# An Antibody Against a Nosema Phosphohydrolase

Let us begin with an arginine. It sat in a loop near the C-terminal end of our target, beside a leucine, so that a positive charge and a greasy side chain lay together. The target was diphosphoinositol polyphosphate phosphohydrolase 1 from Nosema, possibly just one domain of it.

Target sequence: MSKTTKAGTIPVYGKDVILVQSIRHPGRLVLPKGKIKKGENPLDAAKRETLEETGAIGTIDPTVVFYNDSTVYYLMRVDKLLKNYDEKDERHRQQMKFDHVEDSLRVQDKIKRIVRDTKKHLE

The binder was an antibody Fv, with a heavy chain (HC) and a light chain (LC).

Starting sequences: VH: EVKLEESGGGLVQPGGSMKLSCAASGFTSGVYQIDWVRQSPEKGLEWVAEIYNFGDEDAIHYAESVKGRFTVSRDDSKSSVYLQMNSLRAEDTGIYYCSGNEQKYWGQGTLVTVSA VL: QVVLTQSPGIMSASPGEKVTITCSASSSVYYMYWFQQKPGTSPKLWIYSTNKLISGVPARFRGSGSGTSYSLTISRMEAEDAATYYCQQDEMNQLTFGGGTKLEIK

Predicted structure:
């Protein structure tokens, strides 16, 4: 039984993945995620953090789930990508083709693996 | 074959302006990131600016030594990135490279000389 | 911004010698990058994310380190390794290079 303290999504918009600059290391790209609040369900936390960090709104597929370092990630099919959102001025979002994610030197191997496996579910 | 080609360098007086171009070709999925890096005998390699293509908006960062004087822009229809350099100083002299997709690809460089 | 200090500035090595080039950061960084440059050519990314070799880089090259102390090692010097090597970091959206180490063959 894994101890999950954070929740996030793999936001897929068309044939792209939405990533964000890391606050701690702005030269790095990460999936949106954050702490699950007390009494908050992980799916709701994932949606909230994704909206705050990327402006992405969409439908979560709860059957596509990945775990990494106490974080649960859900596939989100993005319906809308807002131009204004809470963290717009704190970190930039990156809409990136799946092939670019795989080739990037700034995306961690663990994140690449999650995105690669997500692509298989979309085919 | 992936290629980056700089152009626009030359001789300019202090206080002058110059615009460099970086043309990209051969990128199957496009260029998602470009750096400008300059090199001189006195300072070695010096990062100048970067641009990430982030969906709707670019993320652009500048070295402190060029903030307010240099501006990066893109023209996707020409697969090109530009470096507008204003208020040029002698210490801006060097070979200017563009490098792409997290510095995996480099152009040949273009020489900028700032001299009275 | 993070200042990178490379040591030595210039060195020579005979074929087969082990070479170590160091890069010291003024504050802690997560990753170090290394570039090789030969006269009259553009720099080439050589080692990324501290210890990963770019495709085509000979296996005799190795990157290591953490925090403020990083190094590039060549297990057995070869004539083709003569070049200038630069370290680079990318913390806080401010990329900085070290001053370079010119490596010559004896």
């Amino acid at each position: 039984m894994s101890k999950t303290t954070k929740a996030g999504t793999i936001p897929v918009y068309g044939k792209d993945v939405i990533l964000v600059q890391s606050i701690r290391h702005p030269g790095r790209l990460v999936l949106p995620k954050g702490k699950i609040k007390k009494g908050e369900n992980p799916l709701d936390a994932a949606k909230r953090e994704t909206l705050e960090e990327t402006g992405a709104i969409g439908t979560i597929d709860p059957t596509v789930v990945f775990y990494n370092d106490s974080t649960v990630y859900y596939l989100m099919r993005v319906d809308k990508l807002l131009k204004n959102y809470d963290e717009k001025d704190e970190r930039h979002r990156q809409q990136m083709k799946f092939d670019h994610v795989e080739d990037s030197l700034r995306v961690q191997d663990k994140i690449k693996r999650i995105v690669r496996d997500t692509k298989k579910h979309l085919e | 074959e992936v290629k980056l080609e700089e152009s626009g360098g030359g001789l300019v007086q202090p206080g002058g302006s110059m615009k460099l171009s970086c043309a990209a070709s051969g990128f199957t999925s496009g260029v998602y990131q470009i750096d400008w890096v300059r090199q001189s005998p006195e300072k070695g390699l010096e990062w100048v600016a970067e641009i990430y293509n982030f969906g709707d908006e670019d993320a652009i960062h500048y070295a402190e030594s060029v903030k307010g004087r240099f501006t990066v822009s893109r023209d996707d229809s020409k697969s090109s990135v530009y470096l507008q350099m204003n208020s040029l100083r002698a210490e801006d002299t060097g070979i200017y490279y563009c490098s792409g997709n997290e510095q995996k690809y480099w152009g040949q460089g273009t020489l900028v000389t700032v001299s009275a | 911004q993070v200042v990178l200090t490379q040591s030595p500035g210039i060195m020579s090595a005979s074929p087969g010698e082990k070479v170590t080039i160091t890069c010291s950061a003024s504050s802690s960084v997560y990753y170090m990058y290394w570039f090789q440059q030969k006269p009259g050519t553009s720099p080439k990314l050589w080692i990324y994310s501290t210890n990963k070799l770019i495709s085509g880089v000979p296996a005799r090259f190795r990157g290591s380190g953490s925090g403020t102390s990083y190094s590039l090692t060549i297990s057995r010097m070869e004539a083709e390794d003569a070049a200038t090597y630069y370290c680079q970091q990318d913390e806080m959206n401010q990329l900085t290079f070290g001053g370079g180490t010119k490596l010559e063959i004896k």

Every structure and binding outcome here came from a model, and none was measured. Numbering runs sequentially along each chain, without an antibody scheme. Each variant was built on the best design so far, the baseline, and compared with it.

## The antibody's binding loops

The starting antibody had no reliable placement on the target, so its residues had no contacts to describe. The first variant put phenylalanine in place of HC Lys104, arginine in place of LC Tyr30 and isoleucine in place of LC Glu91. Taken as a whole, it was predicted to bind less tightly than the baseline. It also lacked a reliable placement, leaving the reason unknown.

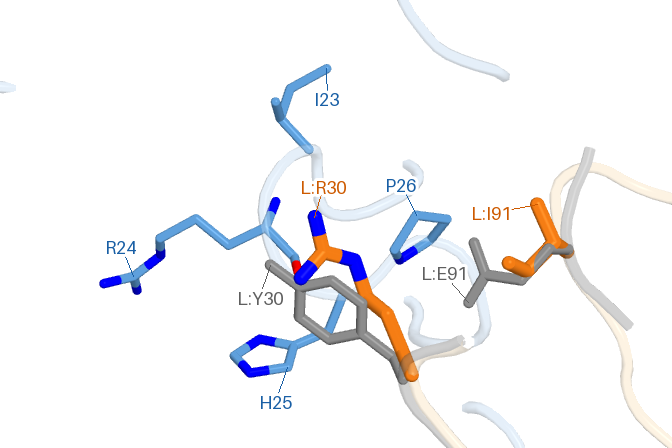
Arginine replacing LC Tyr30 and isoleucine replacing LC Glu91 near target Arg24, His25 and Pro26, with old side chains gray, new ones orange and target residues blue. Dashes in these pictures mark polar contacts in a single prediction; the text counts only contacts that most of the models share.

Next came lysine in place of HC Tyr32, arginine in place of HC Tyr52 and phenylalanine in place of LC Leu95. These replacements probably impaired binding, according to the model. Again, no dependable contacts emerged to explain why.

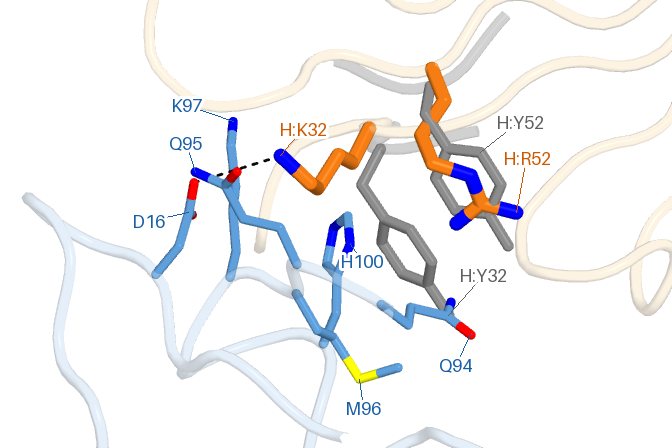
Arginine replacing HC Tyr52 and lysine replacing HC Tyr32, near target Gln94, Met96 and His100.

Then we had tyrosine in place of both HC Ser29 and LC Asn93, with leucine in place of LC Ser49. When binding was computed, this variant came out weaker than the baseline. Its position remained uncertain, and the starting design stayed.

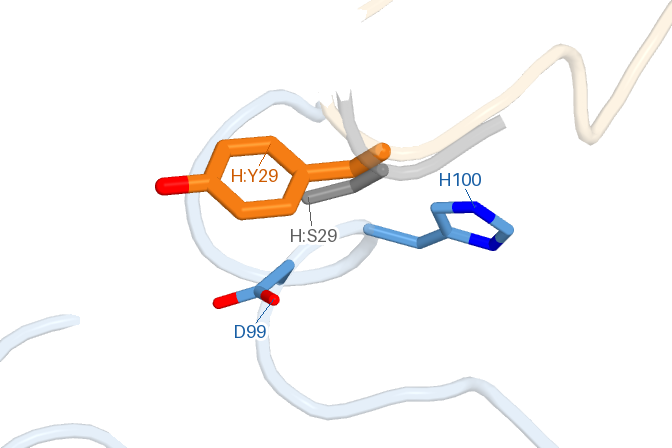
Tyrosine replacing HC Ser29, near target Asp99 and His100.

The following variant carried asparagine in place of HC Asp56, phenylalanine in place of HC Gln103 and glutamate in place of LC Tyr31. It was predicted to bind far more tightly, and became the baseline.

Now there was a defined interface. HC Asn56 lay against target Gln95 and hydrogen-bonded to it, LC Glu31 formed a salt bridge with target Arg28, and HC Phe103 made no consistent contact. A polar anchor on each chain may have settled the antibody's orientation, though no replacement was tested separately.

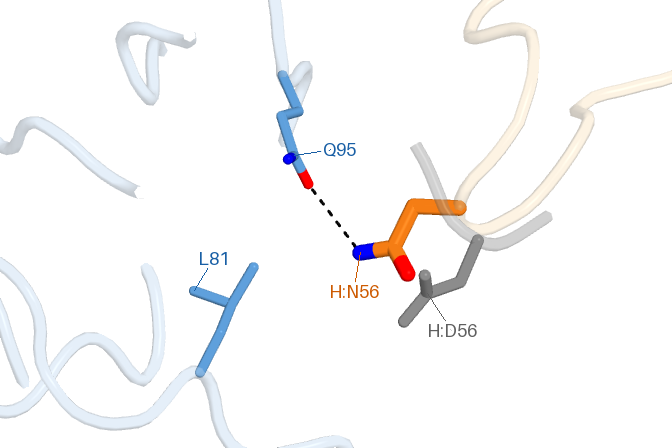
Asparagine replacing HC Asp56, near target Leu81 and Gln95.

## Around the target's Pro26 and Leu105

HC Ser29 hydrogen-bonded to target Asp99 and, through its backbone, to Lys97 and His100. LC Tyr30 rested on target Arg24, His25 and Pro26, and LC Met92 on Pro26 and His92. A variant put leucine in place of that serine, serine in place of the tyrosine and phenylalanine in place of the methionine. Together they greatly impaired predicted binding. The defined placement disappeared, perhaps because a hydrogen-bonding hydroxyl and a packing ring were removed at once.

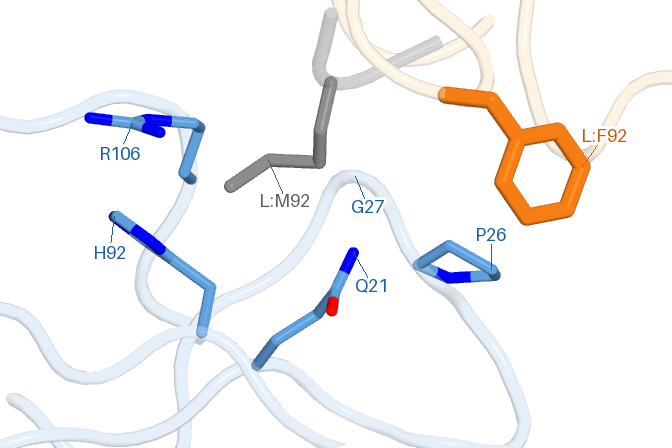
Phenylalanine replacing LC Met92, near target Pro26, His92 and Arg106.

Now consider threonine in place of LC Ile54, which only grazed target Leu105. The computed binding was far weaker than the baseline's, with no reliable placement. A hydrophobic side chain may have supported the antibody's surface here, but so faint a contact hardly explained so large an effect.

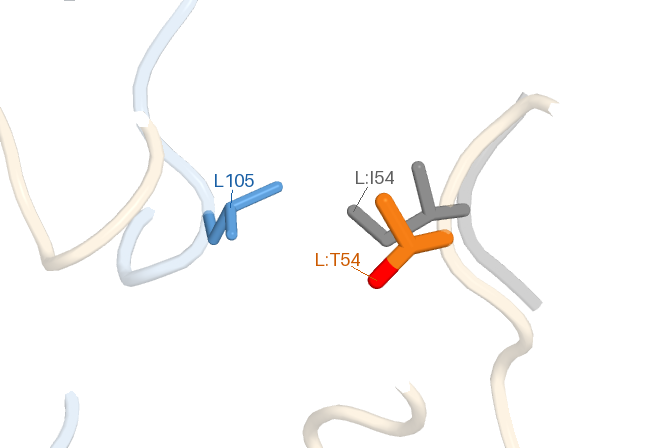
Threonine replacing LC Ile54, beside target Leu105.

HC Asn53 touched target Gln94 and hydrogen-bonded to the backbone of Gln95, while the framework residue LC Tyr48 leaned on target Leu105. The next variant had serine in place of HC Asn53, tryptophan in place of LC Tyr48 and phenylalanine in place of LC Tyr30, the ring on the target's Pro26 loop. It was expected to bind far less tightly. No trustworthy complex formed, so keeping both LC positions aromatic was not enough in this combination.

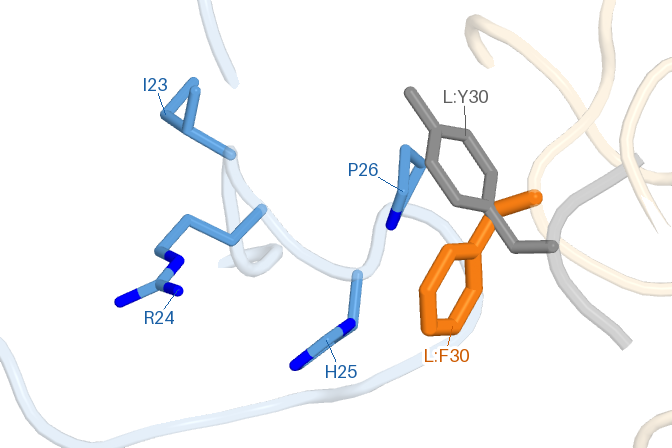
Phenylalanine replacing LC Tyr30, near target Arg24, His25 and Pro26.

Another variant put isoleucine in place of HC Tyr52, leucine in place of HC Asn56 and glutamate in place of LC Tyr48. The old residues touched target Gln94, Gln95 and Leu105, respectively. This probably impaired binding severely, the model suggested, and the placement was lost. Leucine could not supply asparagine's side-chain hydrogen bond, and a charge presumably suited target Leu105 poorly.

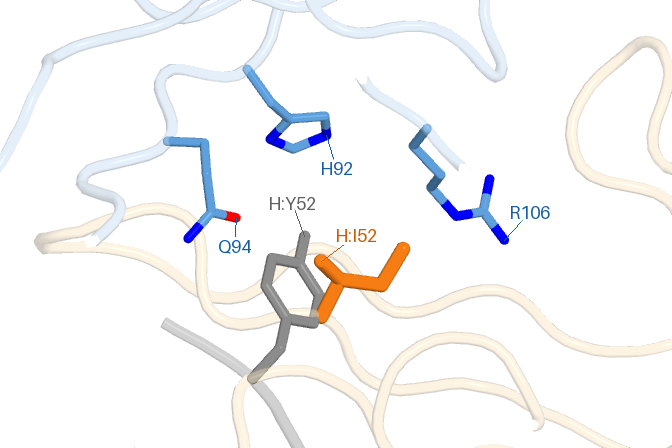
Isoleucine replacing HC Tyr52, near target His92, Gln94 and Arg106.

Phenylalanine in place of LC Met92 then returned by itself, at the position touching target Pro26 and His92. Modelled binding was stronger, and this became the baseline.

The ring kept both contacts and added target Gln21, Gly27, Leu29 and Arg106. Nearby, LC Asp90 gained a salt bridge to target Arg106, and LC Glu91 met target Pro26. A broad, rigid ring apparently filled this space better than flexible methionine. The earlier setback involving this phenylalanine therefore likely arose from one or both accompanying replacements.

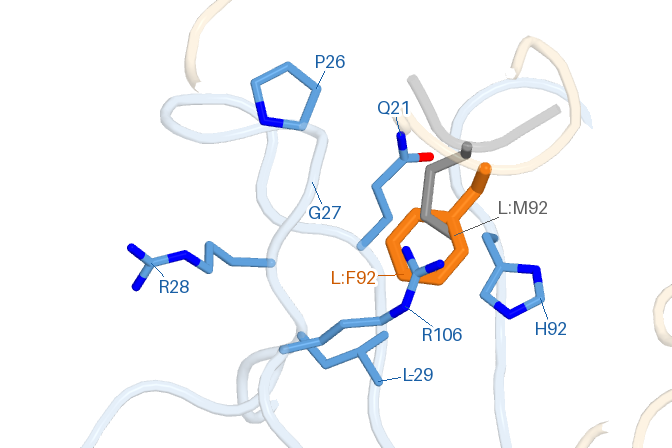
Phenylalanine replacing LC Met92, among target Gln21, Pro26, Gly27, Leu29, His92 and Arg106.

## Around the target's Asp103 and Arg106

HC Tyr32 lay against target Met96 and His100 and hydrogen-bonded to Asp103. Glycine took its place, alongside asparagine in place of LC Asp90 and serine in place of LC Phe92, both partners of target Arg106. The variant was predicted to bind far less tightly. It had no dependable placement, plausibly because removing two large rings stripped packing surface from both chains.

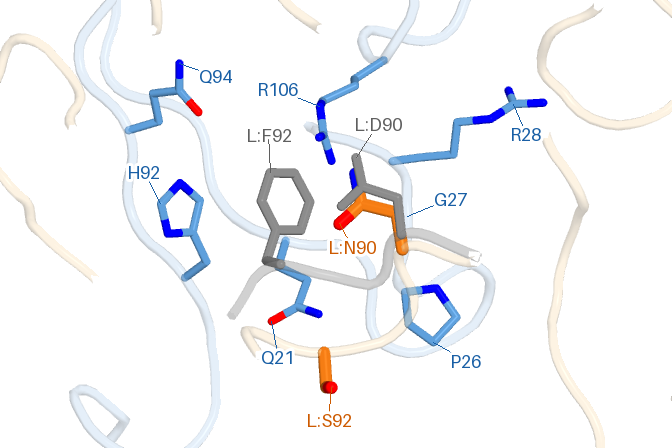
Serine replacing LC Phe92 and asparagine replacing LC Asp90, near target Pro26, His92 and Arg106.

HC Lys104 held target Asp103 by a salt bridge and a hydrogen bond to its backbone, and also touched Leu105. Leucine replaced it, with tyrosine in place of HC Gly30, which brushed target His100, and valine in place of HC Asp58, which had no lasting contact. These replacements sharply reduced predicted binding, and the complex became uncertain. Losing the positive charge was one plausible cause, and crowding at the former glycine another.

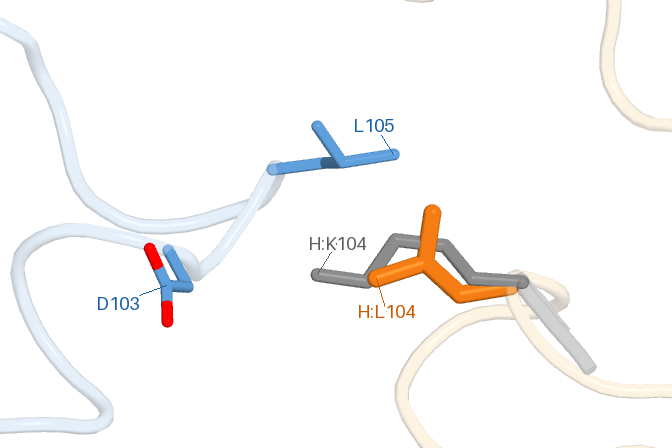
Leucine replacing HC Lys104, near target Asp103 and Leu105.

Next came arginine in place of the same HC Lys104, tyrosine in place of LC Asp90 and asparagine in place of LC Glu91. Those two acids had contacted target Arg106 and Pro26, respectively. Binding was computed to be stronger, and all three replacements were carried forward.

HC Arg104 preserved lysine's interactions and added packing against target Asp103. LC Tyr90 settled on target Pro26 and Gly27, while the backbone of LC Asn91 hydrogen-bonded to target Gln21. These gains may have outweighed the lost salt bridge to Arg106, although other contacts shifted too.

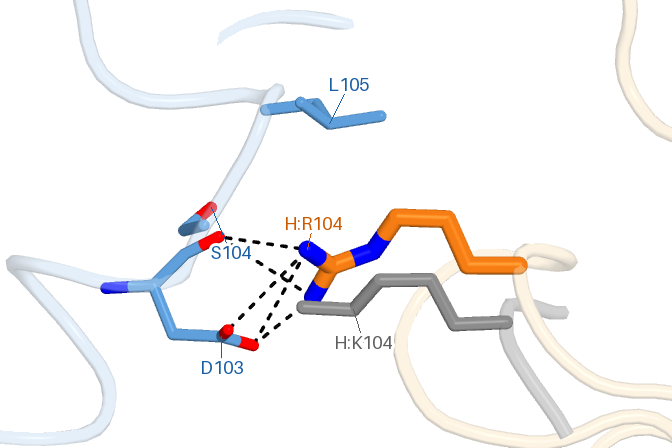
Arginine replacing HC Lys104, near target Asp103, Ser104 and Leu105.

We then had glutamate in place of HC Phe54, isoleucine in place of LC Met32 and glutamine in place of LC Tyr33. The first two had lacked stable target contacts, and the tyrosine only skimmed target Gly27. The combination probably improved binding, by the model's account, and became the baseline.

Of the three, only LC Gln33 engaged the target, hydrogen-bonding to Arg106, a natural donor for its amide oxygen. Meanwhile, HC Asn56 took over from HC Asn53 at target Gln94 and the Gln95 backbone. Either change might have helped.

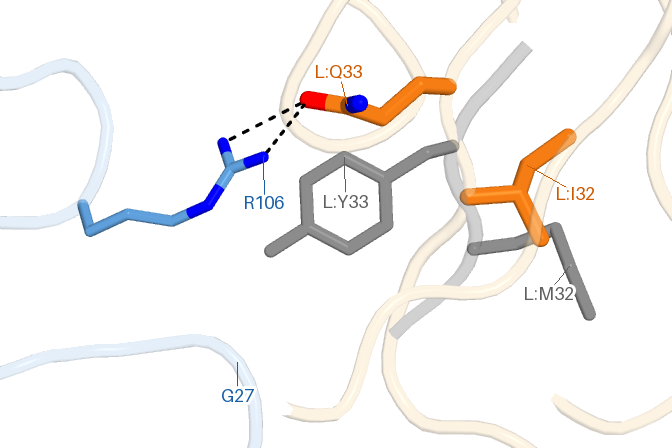
Glutamine replacing LC Tyr33 and isoleucine replacing LC Met32, near target Gly27 and Arg106.

HC Tyr52 now rested on target His92 and Gln94, HC Phe103 grazed target Arg106, and HC Arg104 still held target Asp103 and Leu105. A variant put asparagine, histidine and lysine in their respective places. It was predicted to bind far less tightly, and was set aside.

HC Asn52 scarcely reached target Gln94, HC His103 still only grazed Arg106, and HC Lys104 lacked the salt bridge. HC Tyr32 and Asn56 also lost hydrogen bonds, which new contacts from HC Glu54 apparently could not offset. Lysine had formed that bridge in earlier baselines, so it could not simply take the blame.

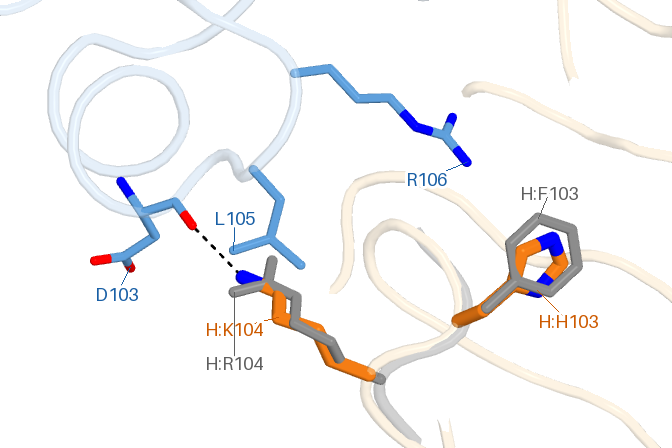
Lysine replacing HC Arg104 and histidine replacing HC Phe103, near target Asp103, Leu105 and Arg106.

## The whole interface

The best design was the one that introduced HC Glu54, LC Ile32 and LC Gln33. It retained HC Asn56, Phe103 and Arg104, and LC Glu31, Tyr90, Asn91 and Phe92. Its interface was confidently modelled, and its predicted binding far exceeded the starting antibody's.

Final sequences: VH: EVKLEESGGGLVQPGGSMKLSCAASGFTSGVYQIDWVRQSPEKGLEWVAEIYNEGNEDAIHYAESVKGRFTVSRDDSKSSVYLQMNSLRAEDTGIYYCSGNEFRYWGQGTLVTVSA VL: QVVLTQSPGIMSASPGEKVTITCSASSSVYEIQWFQQKPGTSPKLWIYSTNKLISGVPARFRGSGSGTSYSLTISRMEAEDAATYYCQQYNFNQLTFGGGTKLEIK

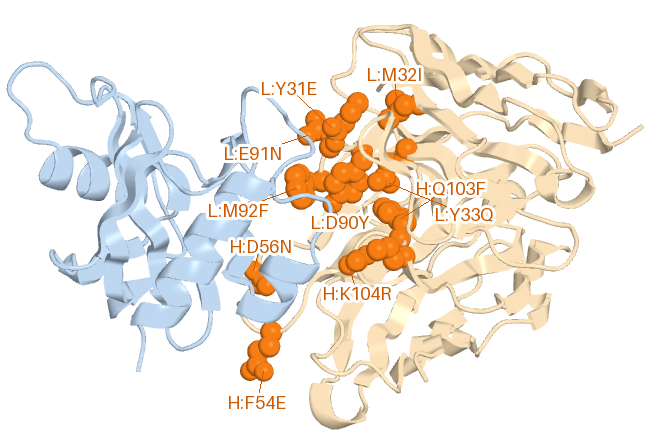
The final complex, with the target pale blue, the binder pale orange and side chains that differ from the start as orange spheres.

So what did this target want? The predictions favored aromatic packing, most clearly phenylalanine at LC 92, among target Pro26, His92 and Arg106. Tyrosines supplied more: HC 32 on target Met96 and His100, HC 52 on His92 and Gln94, LC 30 on His25 and Pro26, LC 48 on Leu105, and LC 90 on Arg106.

Around those rings, the favored designs matched charges, with LC Glu31 facing target Arg28 and a long positive side chain at HC 104 facing Asp103. Hydrogen bonds came from HC Ser29, Asn56 and Glu102, and LC Gln33 and Asn91, reaching target Asp99, Gln95, Ser104, Arg106 and Gln21, respectively.

The predictions discouraged shrinking the contacting rings or making those polar anchors greasy, although that evidence came from combined replacements. They also favored keeping LC Ile54, where threonine alone was very costly despite the position's slight contact with the target.